Student: The target is a bacterial DUF86 domain-containing protein, with the sequence MNLKNDRIYLEHILDEIYRIEDFLQGWTENEFLTSDVTADHYAVVRGLEIIGEAASKVSQAYRNDHPELPWRDMIDMRNKVIHEYLSVEYSVVWKTATEDLPLLKRQIESVLKA

The starting binder is SKERKQERFELTLEYGYEFLSDLYEARLSSESGSSSSSFGGDYEVTEEEFQRALKPFQESAKKMEEELRQ

The predicted pose of the binder on its target:
């Protein structure tokens, strides 16, 4: 068990959430869903991939100690978003980034403060 | 500011290229039957899917470079 590495992965997830928020600065839902695909769309999807990958590297012991975090949803985020993106279904990307990540951010911040 | 626009532009392109690199690796794994894909091992990416992702990214990157030069 390596608790130092586990917390570092959580810090990386938090950093990526902040970066995704920055990529979405100035976008509305309608614009994101109806515009031609841009580099910002790709960057948001990549940020979600990084979150899922980092979550998958957190030890099972740490996950068992913190059942309040949505480990399965985080880990699946990579596969879910890639599948939807390649199917040109950006609504899942938008919902994940704008609805799920703010809650996740608060949950991770709470864990890291303990 | 021009510095903040430059920084966001560079980060956006970096992330976009990393995404495309991961898709390319997934495409190669699908063709070879390998399970070493970075996208979770069971997702397949066809050449057509890769090109659909690549082409719009290249167009967006070119447009961003033109805007930065202004």
């Amino acid at each position: 068990m390596n608790l130092k590495n586990d917390r570092i992965y959580l810090e990386h997830i938090l950093d990526e959430i902040y970066r995704i928020e920055d990529f979405l600065q100035g976008w509305t839902e309608n614009e994101f869903l109806t515009s031609d695909v841009t580099a910002d769309h790709y960057a948001v999807v990549r940020g979600l991939e990084i979150i899922g990958e980092a979550a998958s590297k957190v030890s099972q012991a740490y996950r068992n100690d913190h059942p309040e975090l949505p480990w399965r949803d985080m880990i699946d985020m990579r596969n879910k978003v890639i599948h939807e993106y390649l199917s040109v279904e950006y609504s899942v990307v938008w919902k994940t980034a704008t609805e799920d990540l703010p809650l996740l951010k608060r949950q991770i911040e709470s864990v890291l403060k303990a | 500011s021009k510095e903040r626009k430059q920084e966001r532009f560079e980060l956006t392109l970096e992330y976009g290229y990393e995404f495309l690199s991961d898709l390319y690796e997934a495409r190669l794994s699908s063709e070879s039957g390998s399970s070493s894909s970075s996208f979770g091992g069971d997702y397949e990416v066809t050449e057509e899917e890769f090109q659909r992702a690549l082409k719009p990214f290249q167009e967006s990157a070119k447009k961003m470079e033109e805007e930065l030069r202004q």

Tutor: All structures here are computed, as is every judgment that binding rises, falls or holds steady; nothing is measured.

Student: After changing the binder's T to I at position 12, does binding go down?

Tutor: No, it is predicted to go up. In the first helix, T12 rests against the target's A39 and D40. Isoleucine keeps both and also reaches the target's F23 and A43. Replacing a hydroxyl with more hydrocarbon probably suits this largely nonpolar patch. This candidate becomes the reference, the design to beat.

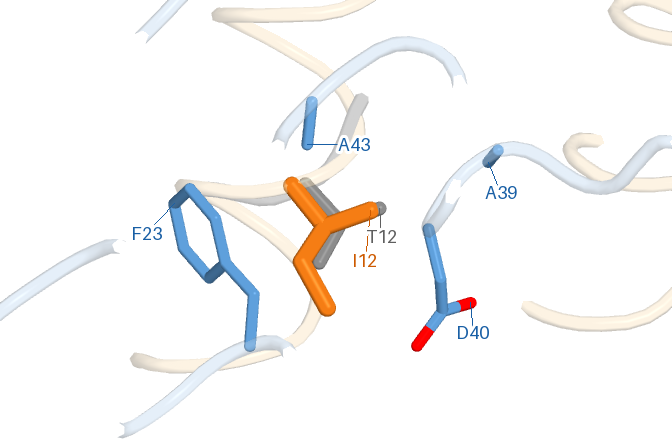
T to I at position 12 beside the target's F23, A39, D40 and A43, with the old side chain gray, the new one orange and target residues blue. In every panel, a dashed line is a polar contact in that particular model; the description keeps to bonds found in a majority of the models.

Student: Does the binder bind better with L to W at position 11, R to G at 52 and S to Y at 60?

Tutor: No, worse, by the prediction. W11 meets the same target residues as leucine, R19 and F23. In the second helix, G52 gives up a faint contact with the target's Y42, and glycine tends to destabilize helices. Y60 gains a hydrogen bond to the target's D40, but loses serine's contact with T38 and its bond to the A39 backbone. Any of the three could be responsible, and none is kept.

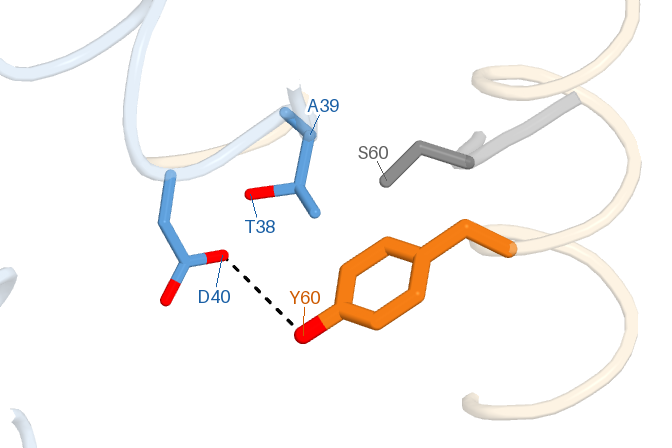
S to Y at position 60, with the target's T38, A39 and D40.

Student: Does a candidate with F to V at position 19 and F to E at 57 hold on more tightly?

Tutor: Seemingly not; its predicted grip loosens greatly, and it has no reliable placement on the target. In the reference, F19 lies against the target's Y42, V45, I82 and Y85, and F57 against A39 and Y42. Shrinking one ring and swapping the other for a charge plausibly strips the packing around Y42. The reference stands.

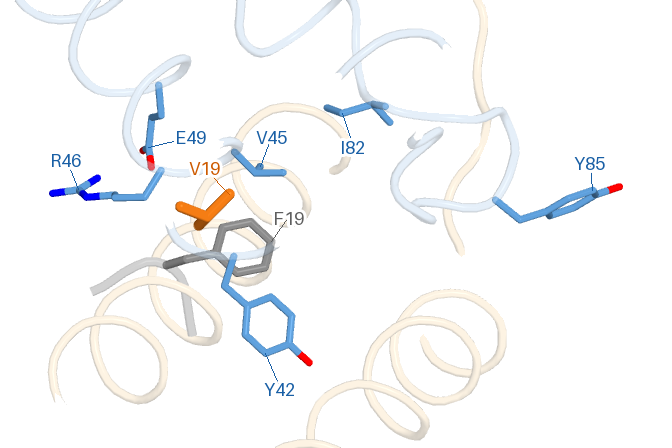
F to V at position 19, with the target's Y42, V45, R46, E49, I82 and Y85.

Student: With F to Y at position 39, Y to V at 43 and M to R at 64, does binding drop?

Tutor: No, it is predicted to stay level. In the binder's loop, Y39 gains packing against the target's E49, R78 and I82, while V43 leaves H83 and only grazes L86. R64 trades packing on the target's A39 for a salt bridge with D40, but the binder's R8 loses its own bridge to D40. Gains and losses may cancel, and the reference is unchanged.

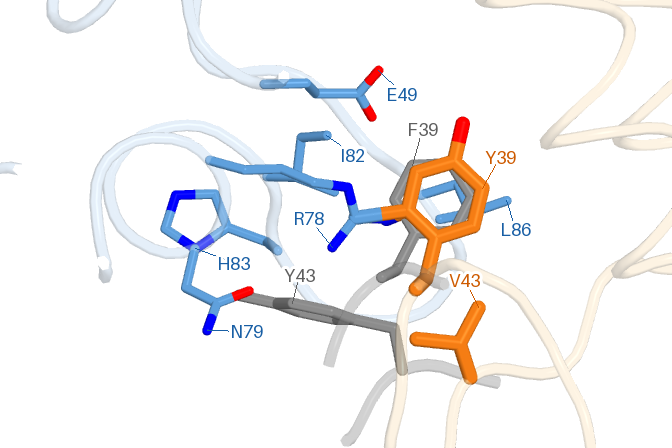
F to Y at position 39 and Y to V at 43, with the target's E49, R78, N79, I82, H83 and L86.

Student: Is binding better with P to W at position 56?

Tutor: No, it is predicted to be far worse, with no dependable bound arrangement. P56, in the second helix, sits against the target's V37. Tryptophan may be too bulky there, or proline may shape the helix in a useful way. Proline stays.

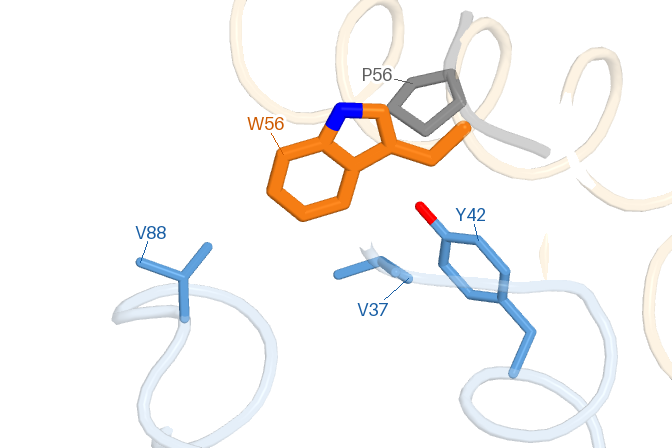
P to W at position 56, with the target's V37, Y42 and V88.

Student: Is the hold tighter with I to V at position 12, Y to F at 43 and M to A at 64?

Tutor: Seemingly not; the modelled grip loosens. V12 keeps the target's F23, A39 and A43 but loses D40, and A64 no longer reaches A39. F43 adds the target's I82 and L86 to H83. Trimming two side chains near A39 may cost more than the loop gains, though the effects cannot be separated. None carries forward.

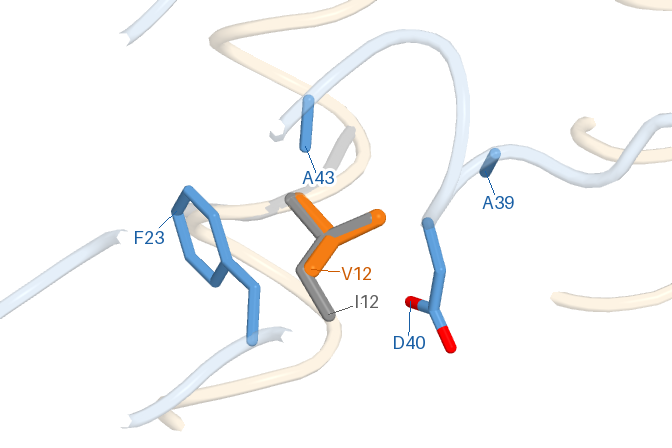
I to V at position 12, with the target's F23, A39, D40 and A43.

Student: After L to Q at position 11, G to P at 40 and Y to V at 43, does binding fall?

Tutor: No, it is predicted to rise. Q11 lies against the target's R19 and F23, as leucine does. P40 meets the target's R78 and N79, where glycine has no lasting contact, and V43 shifts from H83 to L86. Proline may also stiffen the loop, but no single substitution can take the credit. All three enter the new reference.

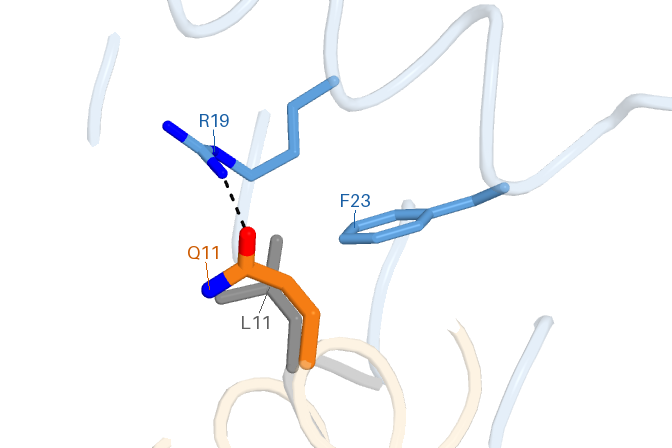
L to Q at position 11, with the target's R19 and F23.

Student: Does it bind better with just Q back to L at position 11?

Tutor: No, the prediction is worse. Both residues touch the target's R19 and F23. Elsewhere, the binder's L20 and L23 lose the target's Y42 and L86, while F19 and M64 gain contacts, so the contacts offer no clear explanation. Glutamine is favored in this setting and remains.

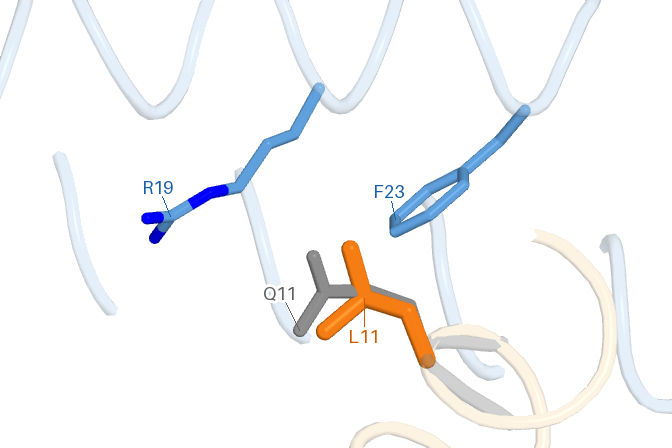
Q to L at position 11, with the target's R19 and F23.

Student: Does a candidate with D to P at position 42 and M to R at 64 grip more tightly?

Tutor: Seemingly not; its predicted hold weakens. Loop position 42 makes no stable target contact with either residue. R64 forms a salt bridge with the target's D40, but the binder's R8 loses hydrogen bonds to the backbone of F23 and Q25. That loss, or a loop constrained by another proline, may outweigh the bridge. Neither substitution is kept.

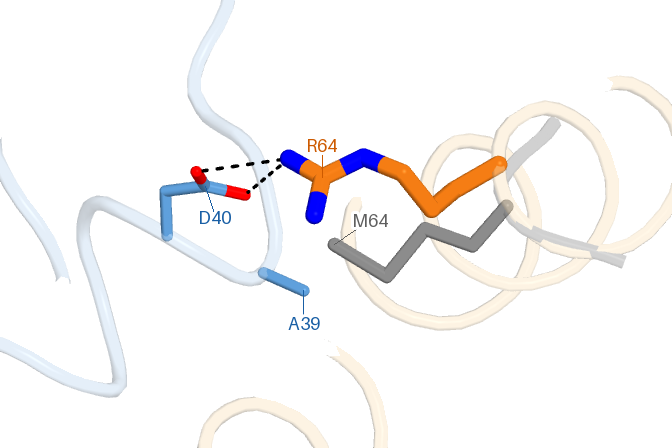
M to R at position 64, with the target's A39 and D40.

Student: After Y to M at position 15 and E to Q at 18, does binding go down?

Tutor: Yes, steeply, in the prediction. Y15 fills a broad site on the target and hydrogen-bonds to its E16. Methionine keeps R19, F23, A43, R46 and I50, but loses E16 and G47. Q18 turns a salt bridge with the target's R46 into a hydrogen bond. The ring, its hydroxyl and the neighboring charge could all matter, so the reference keeps both residues.

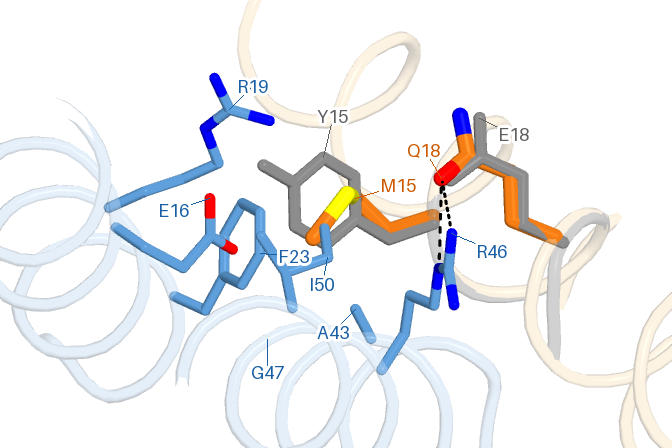
Y to M at position 15 and E to Q at 18, with the target's E16, R19, F23, A43, R46, G47 and I50.

Student: Is binding better with F to V at position 19, A to D at 53 and F to Y at 57?

Tutor: No, it is computed to be far worse, and the binder's placement becomes uncertain. All three original residues engage the target's Y42, with A53 doing so through a backbone hydrogen bond. Both candidates with V19 fare badly, which suggests the ring matters, but each carries other substitutions. The reference holds.

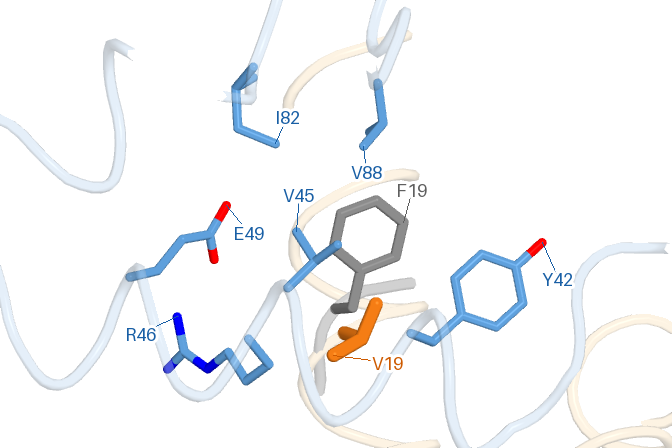
F to V at position 19, with the target's Y42, V45, R46, E49, I82 and V88.

Student: Does it hold on more tightly with Q to L at position 11 and F to L at 57?

Tutor: Seemingly yes, according to the prediction. Position 11 keeps the target's R19 and F23. L57 retains the target's A39 but leaves Y42, which the binder's P56 now touches. A smaller nonpolar side chain may let the second helix settle differently. Since leucine at 11 alone is unfavorable in the same reference, L57 is the likelier source of the gain. This is the new reference.

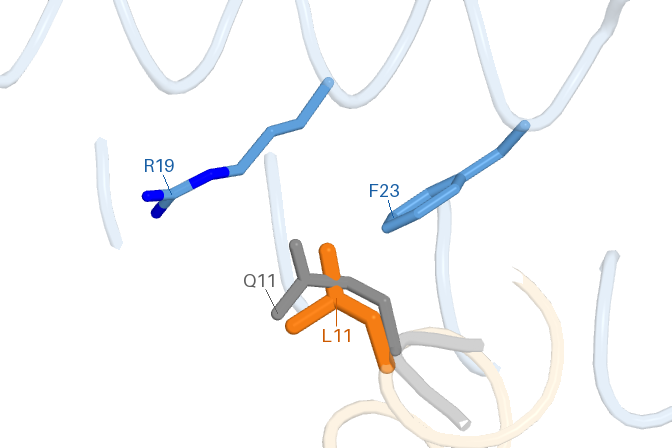
Q to L at position 11, with the target's R19 and F23.

Student: With L to Q at position 11 and M to R at 64, does binding decline?

Tutor: Yes, a large decline is predicted. Q11 keeps its usual partners, R64 finds no lasting contact, and the binder's Y15 loses a hydrogen bond to the target's R19. These small differences hardly explain so large a drop. The pair is discarded.

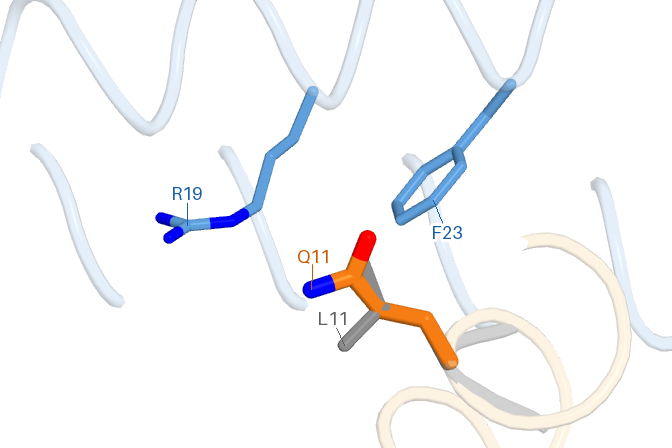
L to Q at position 11, with the target's R19 and F23.

Student: Does it bind better with S to E at position 38 and F to Y at 39?

Tutor: No, the prediction is about the same. Neither loop position now contacts the target consistently, before or after, which probably explains the tolerance. The reference stays.

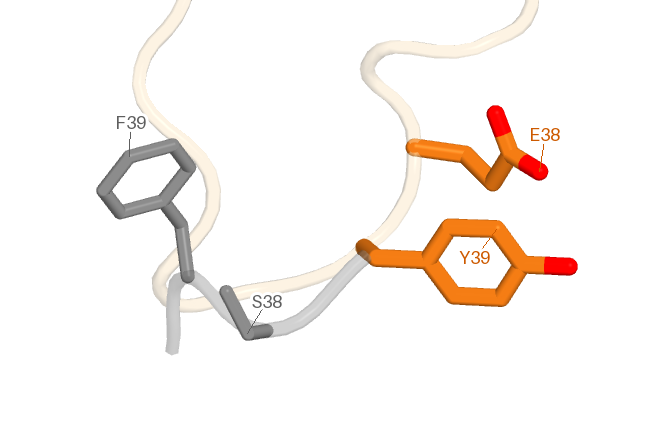
S to E at position 38 and F to Y at 39, with the old binder laid onto the new pose and no target residue near enough to draw.

Student: Is the grip tighter with only M to R at position 64?

Tutor: Seemingly not; it is predicted to loosen. Methionine brushes the target's A39 and D40, whereas arginine makes no steady contact here. Losing so light a touch is only a partial explanation, but even the candidates where R64 pairs with D40 show no improvement. Methionine remains.

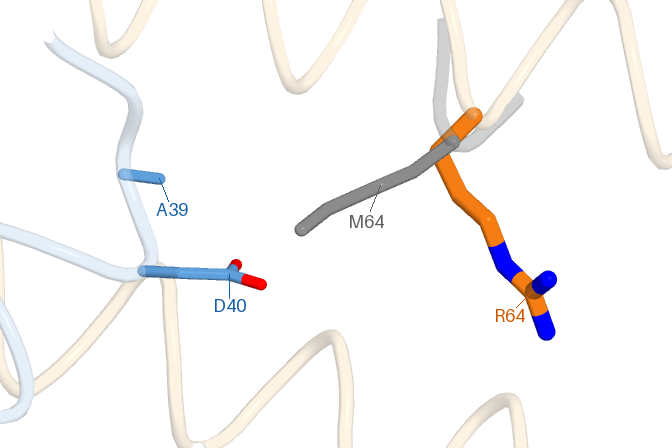
M to R at position 64, with the target's A39 and D40.

Student: After L to Q at position 11 alone, does binding go down?

Tutor: No, it is predicted to stay level, although the binder's Y15 again loses its hydrogen bond to the target's R19. Both side chains lie against the target's R19 and F23. Glutamine's advantage alongside F57 thus disappears alongside L57, and it seems costly when combined with R64. Leucine stays.

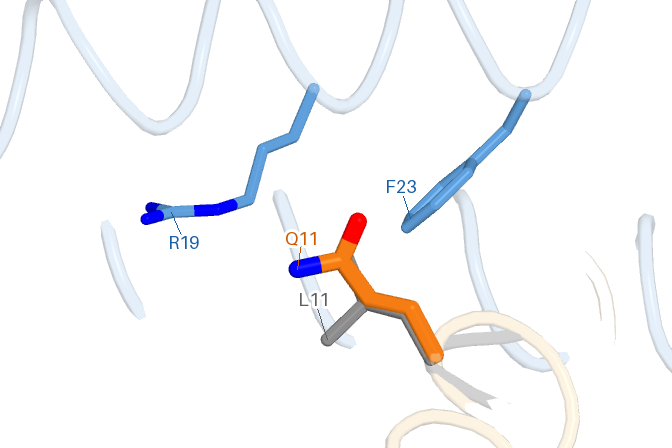
L to Q at position 11, with the target's R19 and F23.

Student: Which design is best overall?

Tutor: The current reference, which carries T to I at position 12, G to P at 40, Y to V at 43 and F to L at 57. It is predicted to bind far better than the start, with a confidently modelled interface. Its sequence is SKERKQERFELILEYGYEFLSDLYEARLSSESGSSSSSFPGDVEVTEEEFQRALKPLQESAKKMEEELRQ

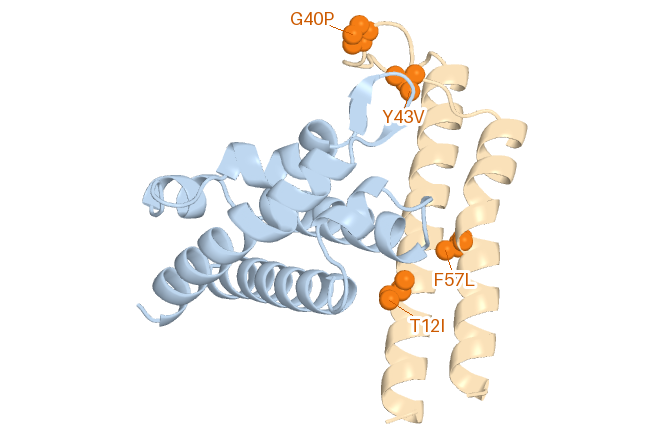
The final complex, with the target pale blue, the binder pale orange and side chains that differ from the start as orange spheres.

Student: What does this target want from a binder?

Tutor: The predictions favor a first helix that carries most of the interface. That means isoleucine at 12 against the target's F23, A39 and A43, tyrosine at 15 reaching E16 and R19, glutamate at 18 paired with R46, and phenylalanine at 19 against Y42, V45 and I82. Evidence for the last three comes from combined substitutions. The binder's R8 bonds to the target's D22 and F23, while its L20 and L23 cover Y42 and L86. Position 11 takes leucine or glutamine, depending on the rest of the design.

In the second helix, the predictions favor compact residues along the target's V37, A39 and Y42: alanine at 53, proline at 56, leucine at 57 and serine at 60. The loop makes no firm contact in the final model and tolerates the changes tried at 38 and 39. The predictions advise against tryptophan at 56 and arginine at 64 and, less certainly, against shrinking 12, 15 or 19, neutralizing 18, or putting acidic residues at 53 or 57.